An exposed strand edge beside a helix poses a double chemical problem: its backbone needs hydrogen-bond partners, while the side chains around it range from oily to charged. The site here belongs to the bacterial carboxylesterase NlhH. All structures and outcomes below are computed, and none rests on a measured affinity.

Target sequence: MSFTLDPALFRADAISQETRAFIDRFEEETANLPPAHKVDPVLTRKARDEGRGIFPLQGPHEDCRWEDIPNGRVRLAEGRGRGTYLHIHGGGWTLGRPWHYDTRNHALAEATGLEVAAVEYRLAPENPWPACFDDCLAAALWAAERPGPLFIGGESAGGHLSALTALALRDRGIKVDGVILNYGCFDLDLTPSAALWGGRQLVLSTPTIKWFVANMQMGAEARRAASPLHADLSDMPPALFQIGTLDPLLDDTLMMAARWVGAGNRTELAVYPGGIHAFDAFELEIARAYQEREIAFLNARL

Starting minibinder, 72 residues: MIDDDASFFLFFIEYNKEDGTFKVRIGNVIFIVTKTSKKAYVDFTRNGKTIRIEVIASLENGVLVLKMERVN

This is the structural model for those sequences.
């Protein structure tokens, strides 16, 4: 069954002038920077902490705080007693900190009334797989003890970890009320779009993805087991998937969303023309639309 | 019996930058997504089982949005 509408109703370039101008500026401004896979990750972490990385600094925020949990800590933005959103940050299992998302997480807490708990997980290569996942699962078990509904979400490597964490909670009989899976990596052996992308460094590239996966120091069997694209997805919660069209992980999202709904789970998929990997980190109309869609998804399930 | 039901429900999405539309293929069903929200049912069959997915497709400020639910 199909339906067809007149394509002539849509004229002009769907990648906005703002988005095209941003892509050109981003590539120009980063043209002389070494790609992430050629830099000591300790230096990259320090640069981001000091606001000298490729992403605008979005923390610390005075209304976010550290909260100790049994096996680590979370960066907490207070809610109004409506439940918990567990945030698992991206950065190739190698980079990033939860407080880099303070401004976003504070805004999400305000708009939904959910408390937002961002996981501090151990990073590769210093802490090989499964250290990052173990820390995310420990935080999820803590979050599951808190009152109200539980949501889990993240971006990039955090989308990968969010999917695995939700699967682990399902296997334990713990209810998750929804997941948000933003431009995630769902196959550690690379999907076609990731494998064929090549060297164009739009935040991410094929060699950068391979380097991030290698930092986790996994054998082939472990990579297969940790690739949620190949998991049994029965009895999973409603999901929001968000992806840009200029992202090496496009097929990860398209294939995972298809498998999610094919397994019987409610699925929302949003595709952003011209969005690069992590486009939500920048001051863009598509970044605002991305954030508004997260809020709407969560509010609809409260 | 060997059963592989989810591997046949695949998205192929083509973006037409000249008219801002998406051509979406889900299994053997092809549809073009424009500003007007549309509901369709997509069926595919594996091992004698038919899976029916309700798809609500729209363009929301240039963003392709698919809201999907298995209905059988």
């Amino acid at each position: 069954m199909s339906f067809t509408l007149d394509p002539a109703l849509f004229r002009a370039d769907a990648i906005s002038q703002e988005t095209r101008a941003f892509i050109d500026r981003f590539e120009e401004e980063t043209a002389n920077l070494p790609p992430a896979h050629k830099v000591d990750p300790v230096l990259t972490r320090k640069a981001r902490d000091e606001g000298r990385g490729i992403f605008p600094l979005q923390g610390p925020h005075e209304d976010c705080r550290w909260e100790d949990i049994p096996n680590g800590r979370v960066r907490l933005a207070e809610g109004r007693g409506r439940g918990t959103y567990l945030h698992i940050h991206g950065g190739g299992w190698t980079l990033g900190r939860p407080w880099h998302y303070d401004t976003r997480n504070h805004a999400l807490a305000e708009a939904t009334g959910l408390e937002v708990a961002a996981v501090e997980y151990r990073l590769a290569p210093e802490n090989p797989w499964p250290a990052c996942f173990d820390d995310c699962l420990a935080a999820a078990l803590w979050a599951a003890e808190r009152p109200g509904p539980l949501f889990i979400g993240g971006e990039s490597a955090g989308g990968h970890l969010s999917a695995l964490t939700a699967l682990a909670l399902r296997d334990r009989g713990i209810k998750v009320d929804g997941v948000i899976l933003n431009y995630g990596c769902f196959d550690l052996d690379l999907t076609p779009s990731a494998a064929l992308w090549g060297g164009r460094q739009l935040v991410l590239s094929t060699p950068t993805i391979k380097w991030f996966v290698a930092n986790m120091q996994m054998g082939a069997e472990a990579r297969r087991a940790a690739s949620p694209l190949h998991a049994d997805l029965s009895d999973m919660p409603p999901a929001l998937f968000q992806i840009g069209t200029l992202d090496p992980l496009l097929d990860d999202t398209l294939m995972m969303a298809a498998r999610w709904v094919g397994a019987g789970n409610r699925t929302e998929l949003a595709v952003y023309p011209g969005g690069i990997h992590a486009f939500d980190a920048f001051e863009l109309e598509i970044a605002r639309a991305y954030q508004e869609r997260e809020i709407a998804f969560l509010n609809a399930r409260l | 019996m060997i059963d592989d039901d989810a591997s046949f429900f695949l998205f192929f999405i083509e973006y037409n930058k000249e008219d801002g539309t998406f051509k979406v293929r889900i299994g053997n069903v092809i549809f073009i997504v424009t500003k007007t929200s549309k509901k369709a049912y997509v069926d595919f069959t594996r091992n004698g089982k038919t899976i029916r997915i309700e798809v609500i497709a729209s363009l929301e400020n240039g963003v392709l949005v698919l809201k999907m639910e298995r209905v059988n």

The binder's sixth strand pairs with that edge, with Leu64, Leu66 and Met68 making backbone hydrogen bonds to target Val271, Leu269 and Thr267. Each design makes two swaps in the incumbent, the best design so far, so neither swap can be judged alone.

The first design makes F44H and R46Y in the binder's fourth strand, where neither old residue holds a lasting target contact. It is predicted to bind better and becomes the incumbent. The pose shifts, bringing binder His44 and Ile51 against target Gly262. The new Tyr46 covers target Gly262 and Ala263 and hydrogen-bonds to Asp232 and the Leu233 backbone. Tyrosine plausibly suits this spot because its ring can lie over small residues while its hydroxyl reaches polar partners.

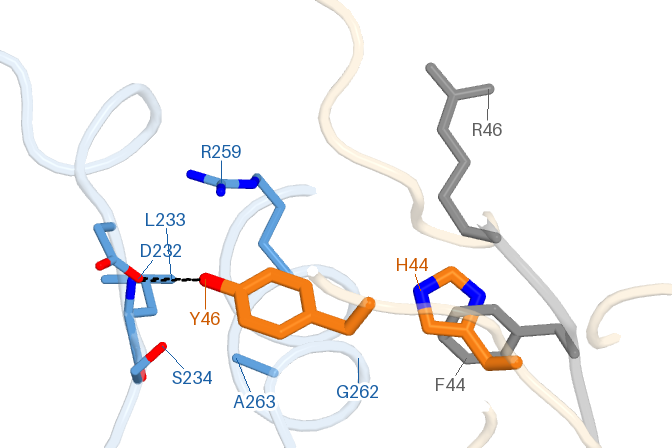
F44H and R46Y near target Asp232, Leu233, Gly262 and Ala263 (blue), with old side chains (gray) overlaid on the new pose and new ones in orange. Throughout, dashed lines are the polar contacts of just the one model drawn; some don't hold up in repeat predictions, and the text doesn't count them.

Next come F11E and M68T. Binder Phe11, in the first strand, rests on target Ala257, Ala258 and Leu269, while binder Met68 lies against target Val261 and Thr267. Predicted affinity falls sharply. No reliable pose emerges, perhaps because a charge and a short polar side chain are poor replacements for nonpolar packing.

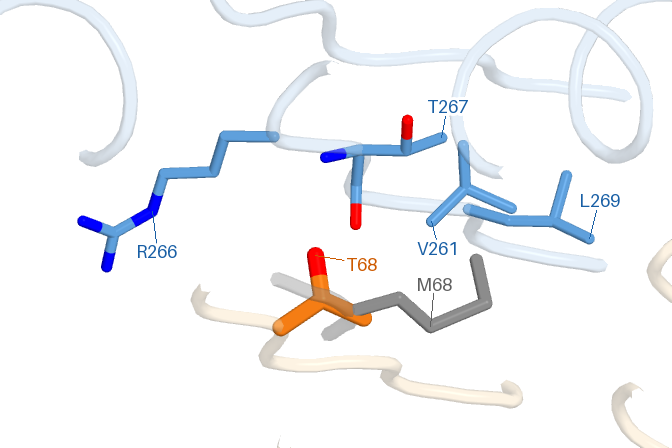
M68T overlaid on the incumbent's pose, near target Val261 and Thr267.

F8E and F11L replace the binder's loop residue Phe8, which leans on target Arg259, and the same Phe11. This design is superior by the score and is carried forward. Glu8 finds no steady partner, Leu11 settles against target Leu254, and binder Ile51 moves to target Ala263 and Gly264. Leucine may fit this helix better than a ring does while keeping the contact nonpolar.

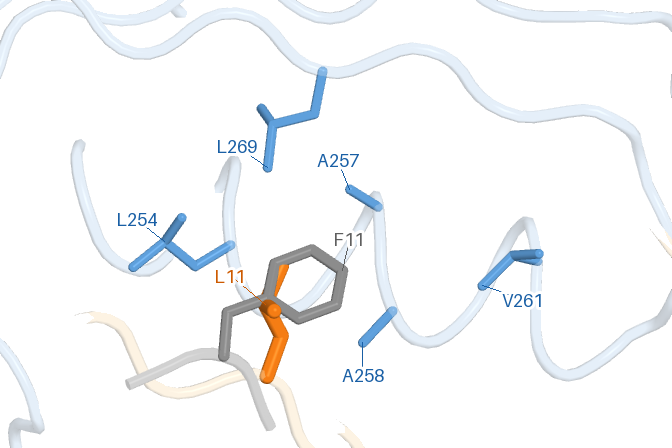
F11L beside target Leu254, Ala257, Ala258 and Leu269.

Along the binder's first strand, I13M and Y15E alter Ile13, which touches target Leu254, and Tyr15, which touches target Ala14. Predicted binding is reduced. In a shifted pose, Met13 reaches target Leu5 and Asp6, Glu15 has no lasting contact, and binder Leu11 leaves target Leu254. The old pair may help hold the strand in place.

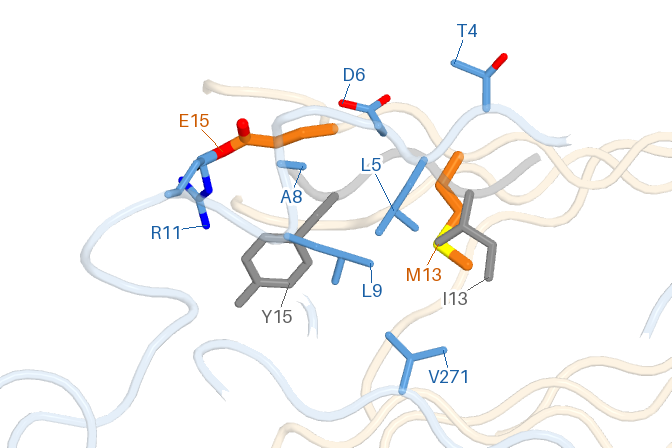
I13M and Y15E with target Thr4, Leu5, Asp6 and Val271.

L11W and E69D change binder Leu11, against target Leu254, and binder Glu69, salt-bridged to target Arg266. The pair is predicted to destabilize the complex. Asp69 keeps the bridge, while Trp11 takes up the contacts that phenylalanine once made, and binder Asn47 loses a hydrogen bond to target Ser234. This fits a preference for a smaller nonpolar residue at position 11, although the shorter acid could also contribute.

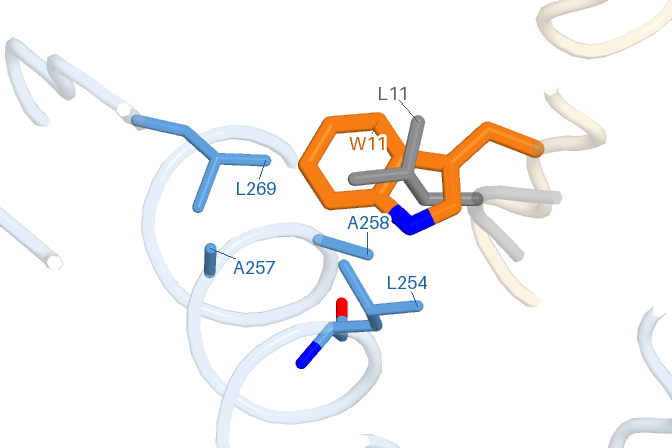
L11W among target Leu254, Ala257, Ala258 and Leu269.

The next design combines I13K with R70I. Binder Ile13 sits on target Leu254, and binder Arg70, in the sixth strand, on target Gly264. It is far inferior by the score. Ile70 retains its contact, but the binder shifts and Lys13 meets target Phe10. A charged side chain is probably a poor partner for the leucine it leaves behind.

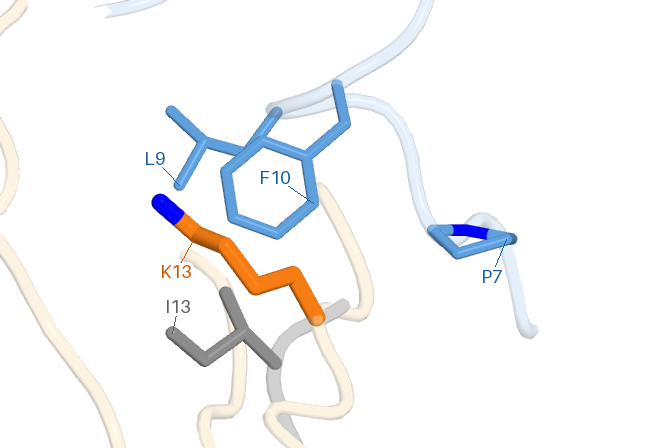
I13K near target Pro7, Leu9 and Phe10, with the old binder overlaid on the new pose.

F12D and M68L replace binder Phe12, which contacts target Phe3, and binder Met68, on target Val261 and Thr267. The design is predicted to bind worse. Leu68 preserves both the packing and the backbone bond, whereas Asp12 only grazes target Thr4, and hydrogen bonds around target Ser234 rearrange. Losing the aromatic contact is a plausible cost, though leucine is not thereby shown to be harmless.

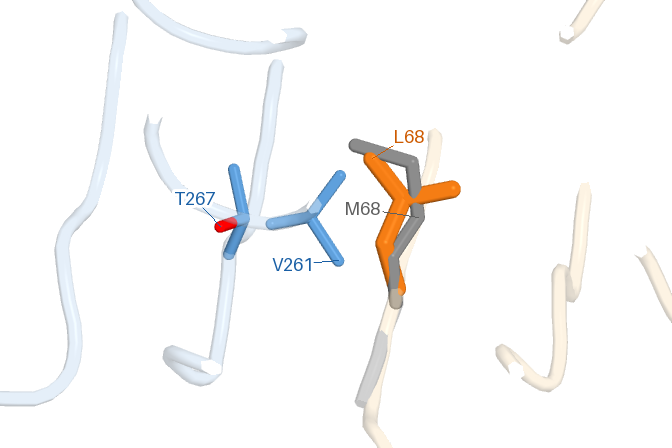
M68L beside target Val261 and Thr267.

D3S changes a binder loop residue that brushes target His230, Ala231 and Arg259, and L66E changes the leucine that both packs against target Leu269 and bonds to its backbone. Predicted binding is greatly reduced, and the binder's placement becomes uncertain. Glutamate can make the same backbone bond in principle, so a likelier problem is its charge beside a nonpolar side chain.

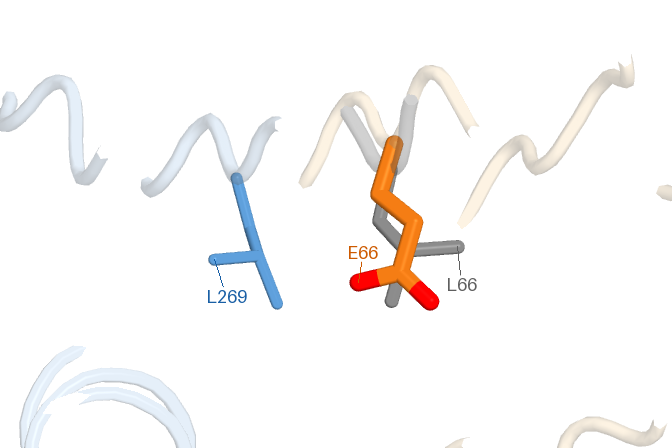
L66E overlaid on the incumbent's pose, beside target Leu269.

I13M returns, now with V63W. Binder Ile13 contacts target Leu254, while binder Val63, in the pairing strand, nestles against target Ala270 and Tyr272. This design is predicted to bind far worse and yields no dependable pose. Tryptophan may be too bulky for the valine's place, but I13M has already appeared in a losing design and may share the blame.

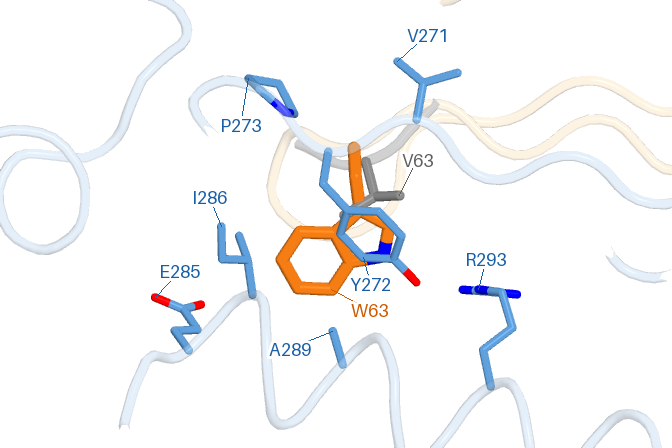
V63W with target Val271, Tyr272, Ala289 and Arg293.

F9N and F22L remove two binder rings: Phe9, in a loop over target Ala258, Val261 and Gly262, and Phe22, in the second strand against target Pro273. Predicted affinity falls. Neither replacement keeps a steady contact, and binder Tyr15 also loses target Ala14. Less nonpolar surface is probably shielded from water.

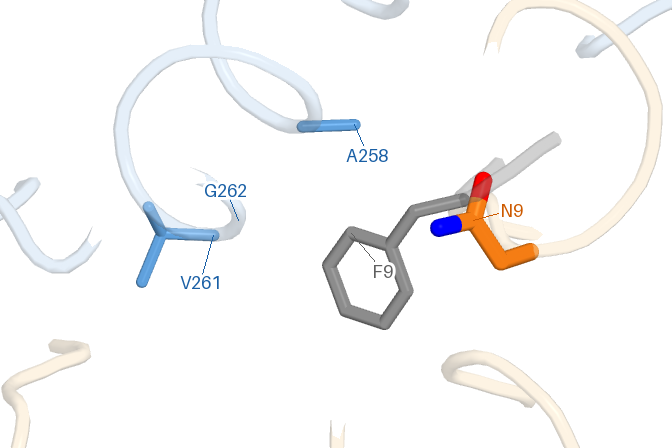
F9N near target Ala258, Val261 and Gly262.

In the binder's sixth strand, L66D and E69I replace the leucine on target Leu269 and the glutamate bridging to target Arg266. The swaps are predicted to destabilize the complex severely. There is no trustworthy pose to inspect, but both designs with an acid at position 66 end this way, suggesting that charge is unwelcome there. Removing the salt bridge may add to the cost.

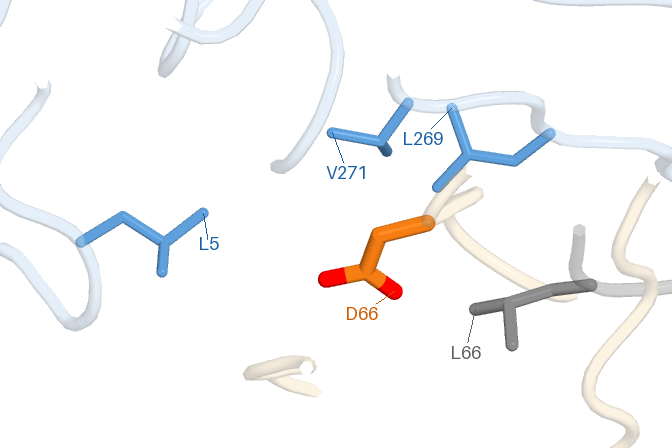
L66D overlaid on the incumbent's pose, near target Leu5, Leu269 and Val271.

E60T and V65A alter binder Glu60, in the fifth strand and salt-bridged to target Arg293, and binder Val65, which skims target Leu269 and Arg293. By the score, the result is inferior. Ala65 remains at the margin, Thr60 has no steady partner, and binder Asp3 comes close to the like-charged target Asp232. Poorer charge pairing is a reasonable explanation.

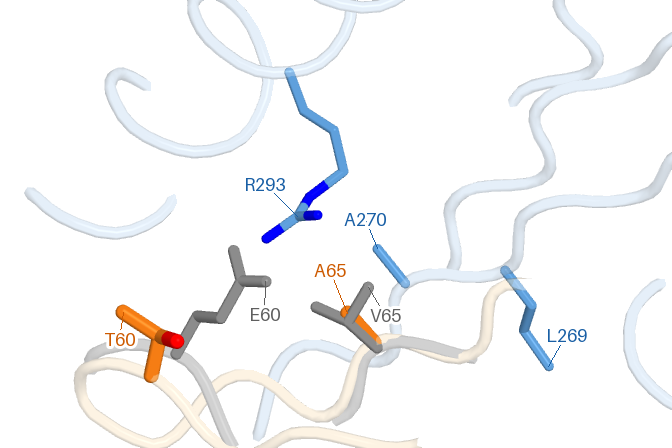
E60T and V65A with target Leu269, Ala270 and Arg293.

I13F and V63M enlarge binder Ile13, on target Leu254, and binder Val63, on target Ala270 and Tyr272. Predicted affinity falls steeply. The pose shifts: Phe13 touches target Phe10 as well as Leu254, Met63 trades target Ala270 for Ala289, and binder Leu11 loses its packing. Both swaps are nonpolar, so shape seems to matter. Compact, beta-branched residues, which also favor strands, may suit these positions best.

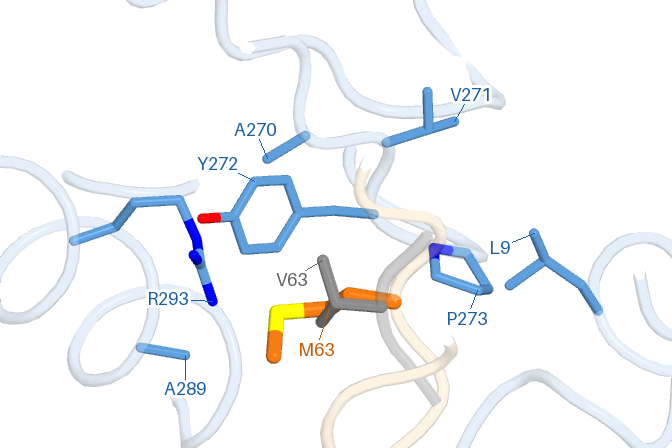
V63M among target Ala270, Tyr272 and Ala289.

M1S and F9L change binder Met1, which has no lasting contact, and binder Phe9, over target Ala258, Val261 and Gly262. Predicted binding is improved, and this design becomes the incumbent. Ser1 lightly brushes target Arg224 and His230, and Leu9 keeps only target Ala258. Elsewhere, binder Glu8 gains a salt bridge to target Arg259, and binder Ile13 reaches target Val271. Leucine may let its neighbors settle while retaining the nonpolar contact that asparagine lacks.

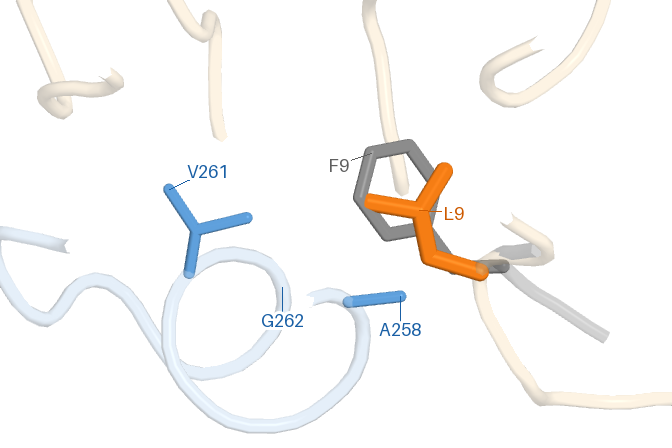
F9L near target Ala258, Val261 and Gly262.

That design is the best overall, carrying M1S, F8E, F9L, F11L, F44H and R46Y. It is predicted to bind far better than the start, and its interface is modelled with confidence.

Final sequence: SIDDDASELLLFIEYNKEDGTFKVRIGNVIFIVTKTSKKAYVDHTYNGKTIRIEVIASLENGVLVLKMERVN

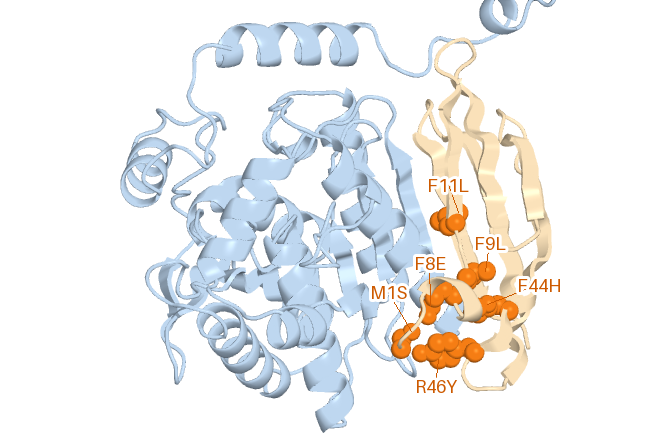
The final complex, with the target pale blue, the binder pale orange and side chains that differ from the start as orange spheres.

For this target, the predictions favor a binder strand paired through positions 64, 66 and 68, with nonpolar side chains there and a compact valine at 63. Against the target helix bearing Leu254 and Ala258, they favor medium-sized aliphatic residues: binder Leu9, Leu11 and Ile13. Rings suit the flanks, with binder Tyr15 and Phe22 near target Pro273, and binder His44 and Tyr46 over target Gly262, where the tyrosine also reaches hydrogen-bond partners. Glutamates at binder positions 8, 60 and 69 complement target Arg259, Arg293 and Arg266.

With the caution that every swap comes paired with another, the predictions argue against charge at binder positions 11, 13 and 66, longer or bulkier residues at 13 and 63, and large rings at 11. They also disfavor a small polar residue at 9 or 68, and giving up the rings at 12, 15 and 22 or the salt bridges.